The binder covers a surface of exposed strand edges, helix faces and loops on an ACT-domain protein from Halapricum, a predicted allosteric regulator of homoserine dehydrogenase. All structures here are modeled, and their implications for binding are estimates that no experiment has checked.

Target: MSETRTQAYTVRLELVDEPGELLRALEPIADNGGNLLSIFHERGNVTPRGRIPVEVDLEATPERFETIVEALREAGVNVVQAGQERYSEELTIVLVGHLVDTDLSDTLSRLRTEANSRVADLSLSAPEGTDDESSARLRLKADQGAVEETLAAVRTVADEKELRVIEPLAAGGGV

Starting 66-residue minibinder, the first lead: MRELDLDELDGIPVVDWYMEIDKKNGLVIIHFIVKTEDGFEHIPEYFDAKSPLELELKNNKIKIRR

The predicted pose of the binder on its target:
Amino acid sequence: MSETRTQAYTVRLELVDEPGELLRALEPIADNGGNLLSIFHERGNVTPRGRIPVEVDLEATPERFETIVEALREAGVNVVQAGQERYSEELTIVLVGHLVDTDLSDTLSRLRTEANSRVADLSLSAPEGTDDESSARLRLKADQGAVEETLAAVRTVADEKELRVIEPLAAGGGV
Amino acid sequence: MRELDLDELDGIPVVDWYMEIDKKNGLVIIHFIVKTEDGFEHIPEYFDAKSPLELELKNNKIKIRR
Repeated sequence: MSETRTQAYTVRLELVDEPGELLRALEPIADNGGNLLSIFHERGNVTPRGRIPVEVDLEATPERFETIVEALREAGVNVVQAGQERYSEELTIVLVGHLVDTDLSDTLSRLRTEANSRVADLSLSAPEGTDDESSARLRLKADQGAVEETLAAVRTVADEKELRVIEPLAAGGGV
Repeated sequence: MRELDLDELDGIPVVDWYMEIDKKNGLVIIHFIVKTEDGFEHIPEYFDAKSPLELELKNNKIKIRR
């Protein structure tokens, strides 16, 4: 009936910073027919109350998604935002610099929140060790029609962390 | 909780991961959360911060070389 209408959704949660809290928050999603696609933590940006923002991408039917959100709330999980994923554009970038030392997890979190993007693939190369310069190739999913806005936000995040951004040639007009 | 080697992680679906820096001990800890038949498992992997590392996350799968 509606099984062919699975869609990608994003939920933003706030979790207590304890090892088991993420796993407990994921159970309502799995129990109610959600297929987990990715999860992002904003480590290092703990709120004054000791909470960590977490974004979860999942695939479900619309009816199952509504059940999932209700189950999360009934389990006491703070659901800050829930809705259909809008990331239909794709781009590849390379970041170069002290990626790990400037907190790679925070960088990825800021790409998600400030650049309105999802990191679909990551390839990190640290030939001299993670405490030295590294490079990361990222395949990003961006909001429809928003590739240039996403790139501008990527540049801002990278500049604040003293990272160099290498952008795809096709972003300049497809040549 | 049992330890998995890197060969056991190749091809296992990873639903989440994050890095933690332990400057006191000169380590980077990469935490993987994987889905198994028993639910979700948390697998920490430890890397010397001065040793080479290659990490790839693609199609929900990991590949690591040291």

Problem: Binder M19 touches target V100 and L104, I33 touches target L22 and L23, and L57 pairs with target L122. What do M19F, I33V and L57I do together?

Solution: The design is predicted to bind far worse. The binder shifts, F19 loses target V100, and V33 makes no lasting contact. Poorer hydrophobic fit may be responsible, though no edit is isolated.

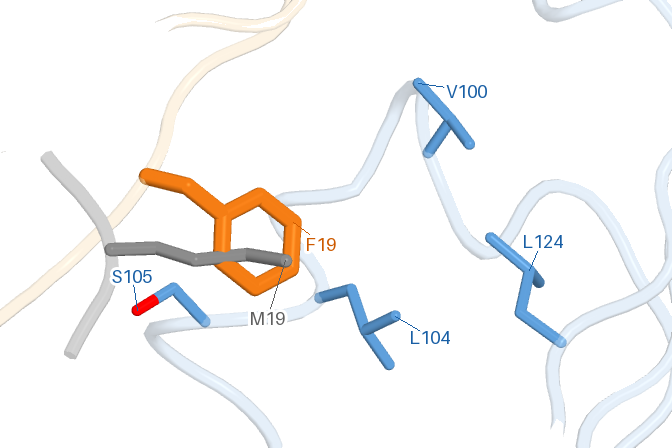
M19F near target V100, L104 and S105, with the old side chain gray, the new one orange and target residues blue. These views use one predicted model apiece and draw its polar contacts as dashes; some don't hold up in repeat predictions, and the text doesn't count them.

Problem: Binder D16 touches target I39 and hydrogen-bonds to target H41. What if D16E accompanies M19F?

Solution: The pair is predicted to impair binding severely. No reliable pose emerges, so contacts cannot explain it, but M19F is a suspect common to both designs.

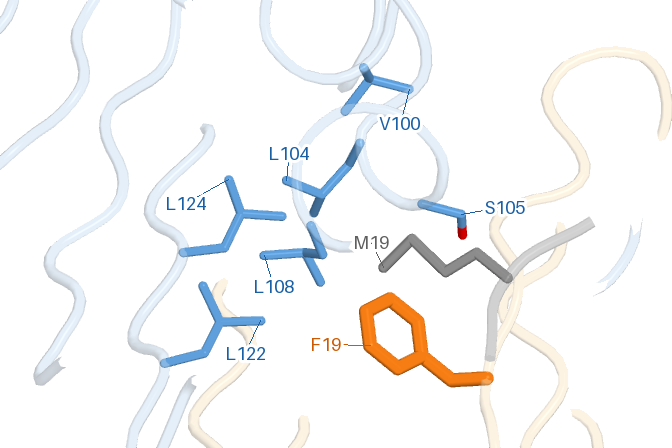
M19F near target V100, L104 and L108.

Problem: Binder V15 rests against target L36 and I39. How does V15L fare with D16E?

Solution: Predicted binding is far worse. Both edits lengthen neighboring side chains, but without a trustworthy pose the cause stays open.

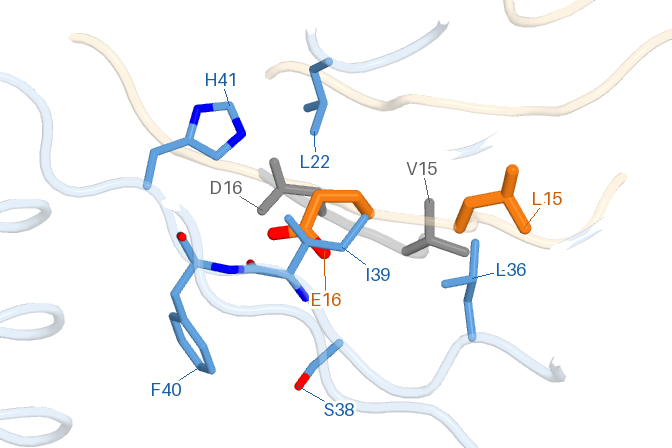
V15L and D16E overlaid on the earlier pose, near target L36, I39 and H41.

Problem: Binder A49 makes backbone hydrogen bonds with target T130 and D131. What follows from combining A49Q, D16E and L57I?

Solution: This design is predicted to bind better and becomes the current lead. E16 forms a salt bridge with target R43, while Q49 and I57 keep their backbone bonds. Glutamate's longer reach may help, though the credit is shared.

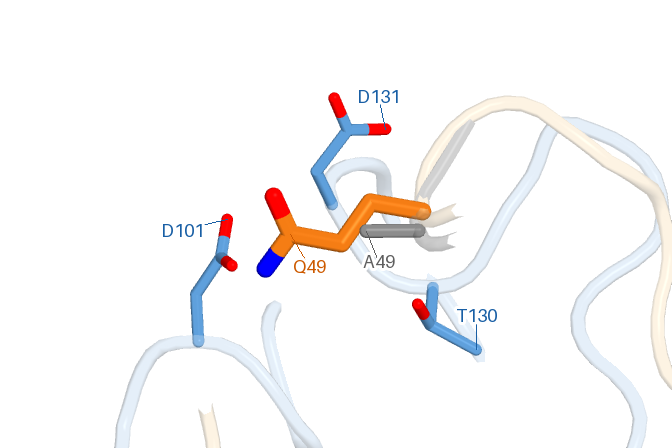
A49Q near target T130 and D131.

Problem: Binder M19 touches target V100 and L104, L55 touches target L122, and K58 touches target D121. What about M19S, L55M and K58Y?

Solution: The combination is predicted to be deleterious. S19 only grazes the target, M55 contacts target L124, and Y58 stays against target D121. Small, polar serine probably leaves the hydrophobic patch underfilled, although the other edits could contribute.

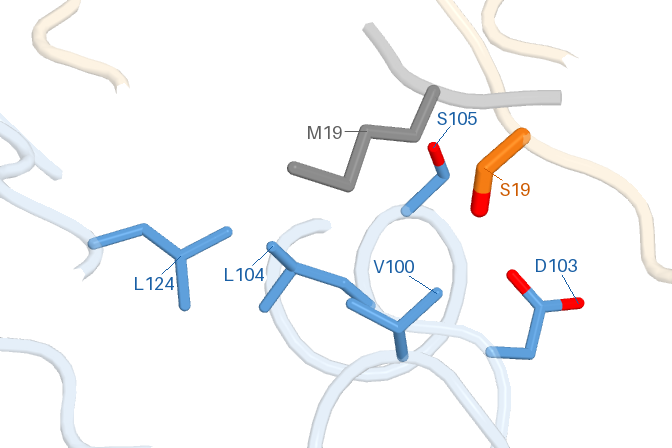
M19S near target V100, L104 and S105.

Problem: Binder M19 also hydrogen-bonds through its backbone to target S105. What does M19F do alone?

Solution: It is predicted to impair binding greatly. F19 reaches target L108 and L122, the pose shifts, and binder W17 loses those same leucines. The rigid ring appears to displace its neighbor, whereas flexible methionine fits alongside it.

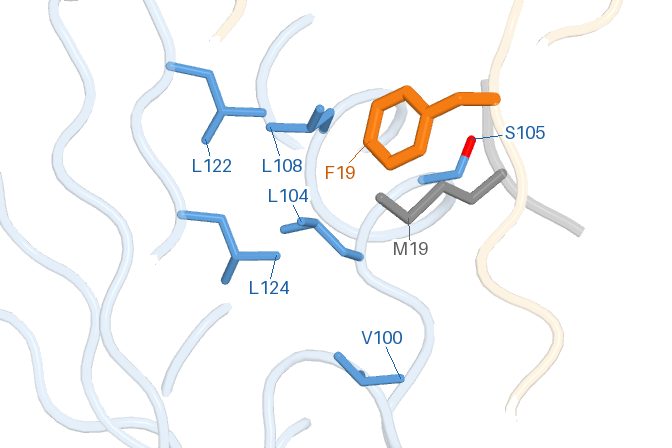
M19F near target L104, L108 and L122.

Problem: Binder Y18 touches target R43, while L53 and L55 pair with target A126 and L124. How do Y18F, L53R and L55S fare?

Solution: The design is predicted to bind far worse and has no dependable pose. Replacing both leucines with polar residues may undermine the pairing strand, but Y18F cannot be excluded.

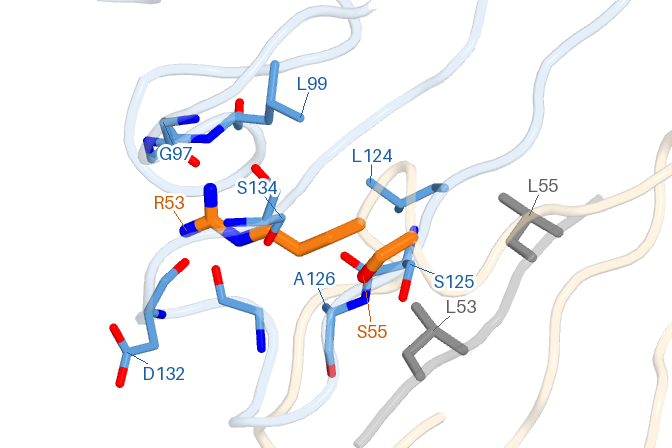
L53R and L55S overlaid on the earlier pose, near target L124, A126 and T130.

Problem: Binder E16 forms a salt bridge with target R43. What does reversing its charge with E16K do?

Solution: The edit is predicted to be strongly deleterious. No convincing pose remains. Lysine would plausibly be repelled by the arginine that attracts glutamate.

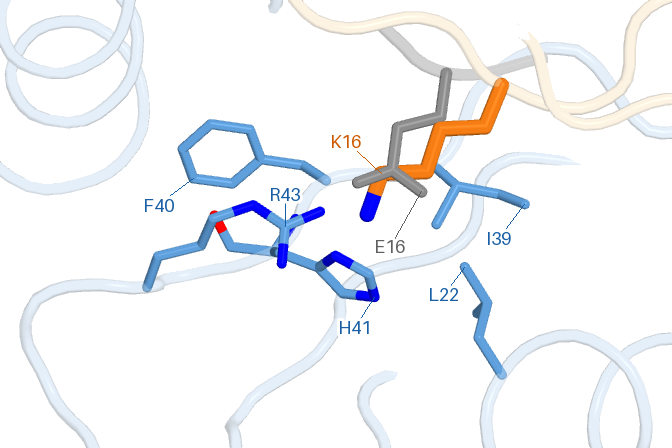
E16K overlaid on the earlier pose, near target H41 and R43.

Problem: Binder W17 lies against target L108 and L122, and S51 brushes the target loop around G129. What happens with W17Q and S51L?

Solution: Together they are predicted to impair binding. Q17 only skims target L108, L51 remains marginal, and binder V28 loses target V100. Removing the aromatic cover from the leucines is the likelier cause.

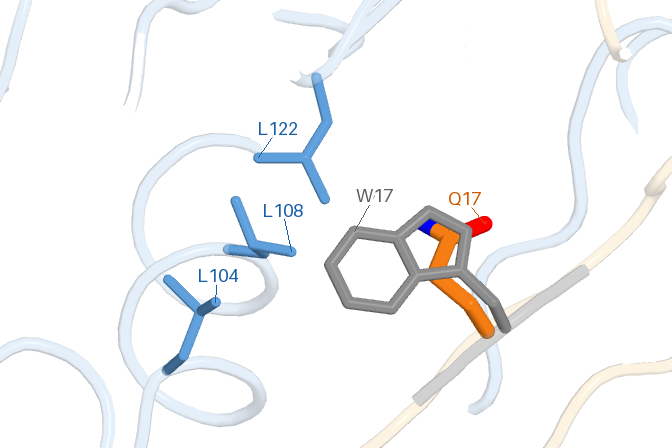
W17Q near target L104, L108 and L122.

Problem: Binder P13 has no persistent contact, and V15 now touches target I39. What do P13K and V15L do?

Solution: They are predicted to improve binding, and this design becomes the current lead. K13 hydrogen-bonds to the backbone of target L36. L15 touches target L36, L37 and I39, pairing backbones with I39. Removing proline may help this strand align. V15L with D16E fared badly earlier, so context evidently matters.

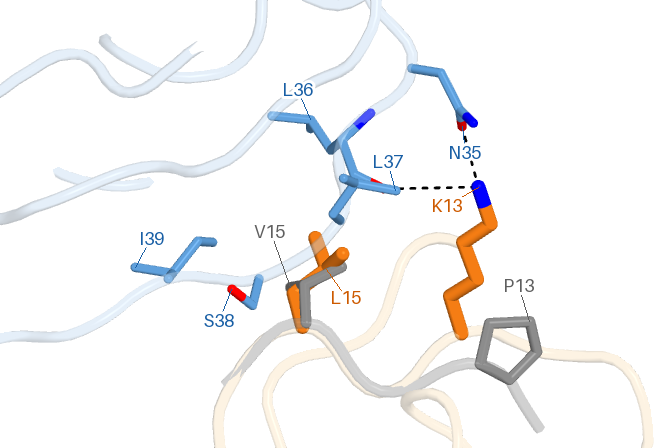
V15L and P13K near target L36, L37 and I39.

Problem: Binder L53 touches target T130, and L55 touches target L122 and L124. How do L53E and L55F compare?

Solution: The design is predicted to bind far worse. With no credible pose, one can only suspect that a charge at 53 or a ring at 55 disturbs the strand pairing.

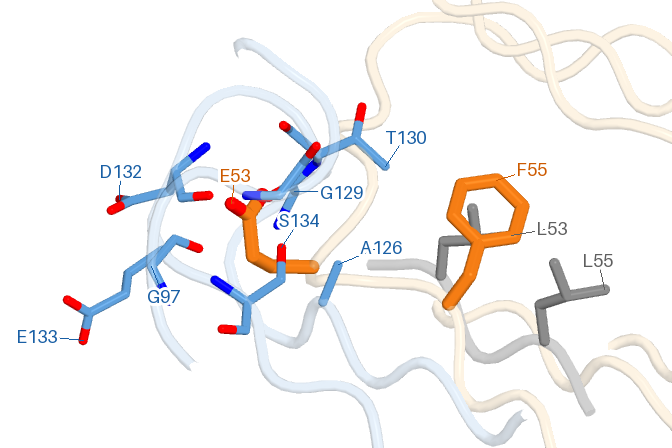
L53E and L55F overlaid on the earlier pose, near target A126 and T130.

Problem: Binder L15 pairs with target I39, K23 has no stable contact, and E56 grazes target L122 and S123. What about L15W, K23H and E56L?

Solution: The set is predicted to be deleterious. W15 turns toward target L26, I29 and A30 and loses the I39 pairing, while binder K13 and E16 lose bonds to the target backbone. H23 stays unengaged, and L56 touches target S123. Tryptophan's bulk may pry the strands apart.

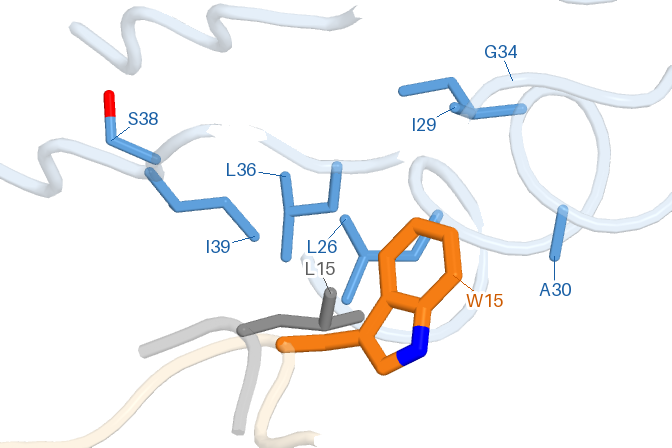
L15W near target L26, A30, L36 and I39.

Problem: Binder D38 sits in a loop without steady target contact. Does D38K matter?

Solution: It is predicted to be neutral, and the current lead stays. K38 is equally uninvolved, probably too distant for its charge to count.

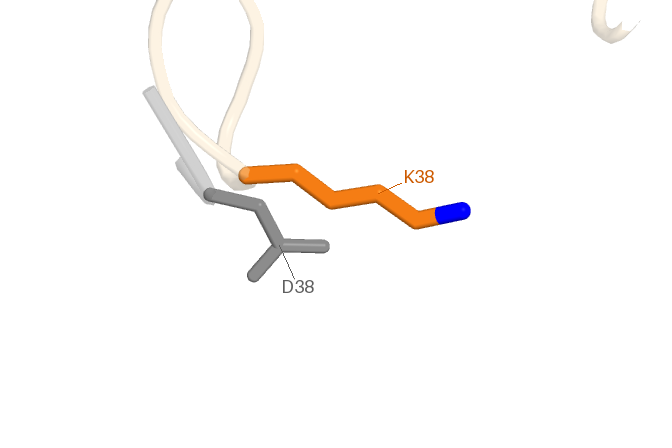
D38K, with no target residue close enough to draw.

Problem: Binder W17 covers target L108 and L122. What does W17Y do?

Solution: This edit is predicted to be beneficial and joins the current lead. Y17 keeps both leucines, while binder L55 loses side-chain contact with target L122 and L124. A smaller ring may fit more comfortably, but the contacts do not explain the gain.

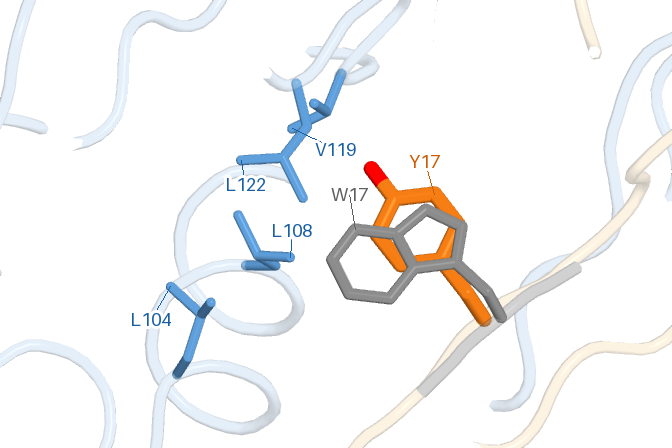
W17Y near target L104, L108 and L122.

Problem: Binder F40 nestles against target L23, L26 and L36, and K58 touches target D121. What follows from F40K and K58N?

Solution: The design is predicted to bind worse. N58 gains a hydrogen bond to target D121, but K40 scarcely reaches the leucines. Losing a ring from that hydrophobic patch probably outweighs the new bond.

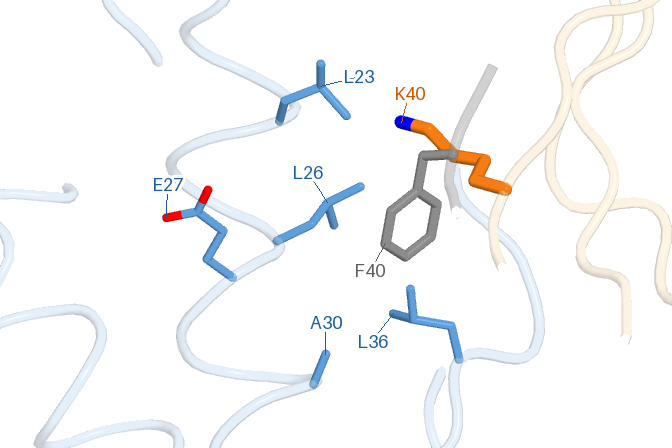
F40K near target L23, L26 and L36.

Problem: Binder K13 hydrogen-bonds to target N35 and the L36 backbone. What does K13W do?

Solution: It is predicted to be neutral and is not kept. W13 touches target L37 and bonds to its backbone, while binder K35 takes over the former partners of K13, which may compensate.

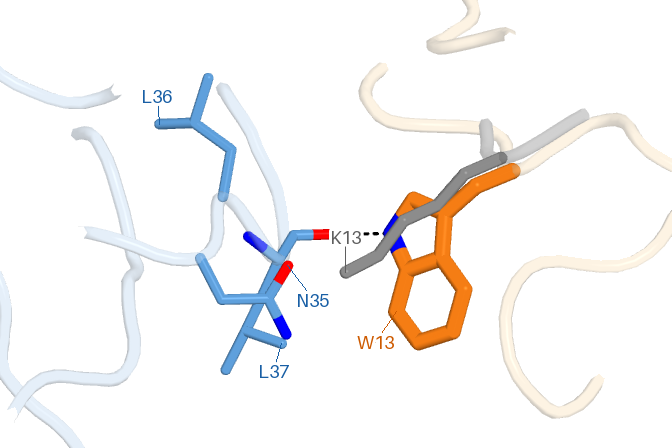
K13W near target N35, L36 and L37.

The best design overall carries P13K, V15L, D16E, W17Y, A49Q and L57I. It has a confidently modeled interface and is predicted to bind far better than the start.

Final sequence: MRELDLDELDGIKVLEYYMEIDKKNGLVIIHFIVKTEDGFEHIPEYFDQKSPLELEIKNNKIKIRR

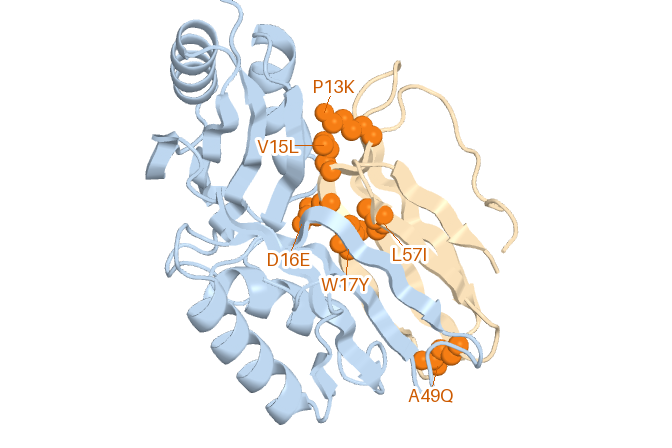
The final complex, target pale blue and binder pale orange, with side chains that differ from the start as orange spheres.

The predictions favor a binder that pairs with both target strand edges: binder 15 with target I39, and binder 53, 55 and 57 with target A126, L124 and L122, extended by binder 49 at target T130 and D131. Leucine suits 53 and 55, and also 15 when proline 13 is replaced by lysine or tryptophan.

Among side chains, they favor an acid at binder 16 near target H41 and R43, tyrosine at 17 over target L108 and L122, methionine at 19 against target V100 and L104, and phenylalanine at 40 on target L23, L26 and L36. They most clearly disfavor lysine at 16 and phenylalanine at 19. Less certainly, since these came with other edits, they argue against tryptophan at 15, polar replacements at 17, 19 and 40, and replacing the leucines at 53 and 55.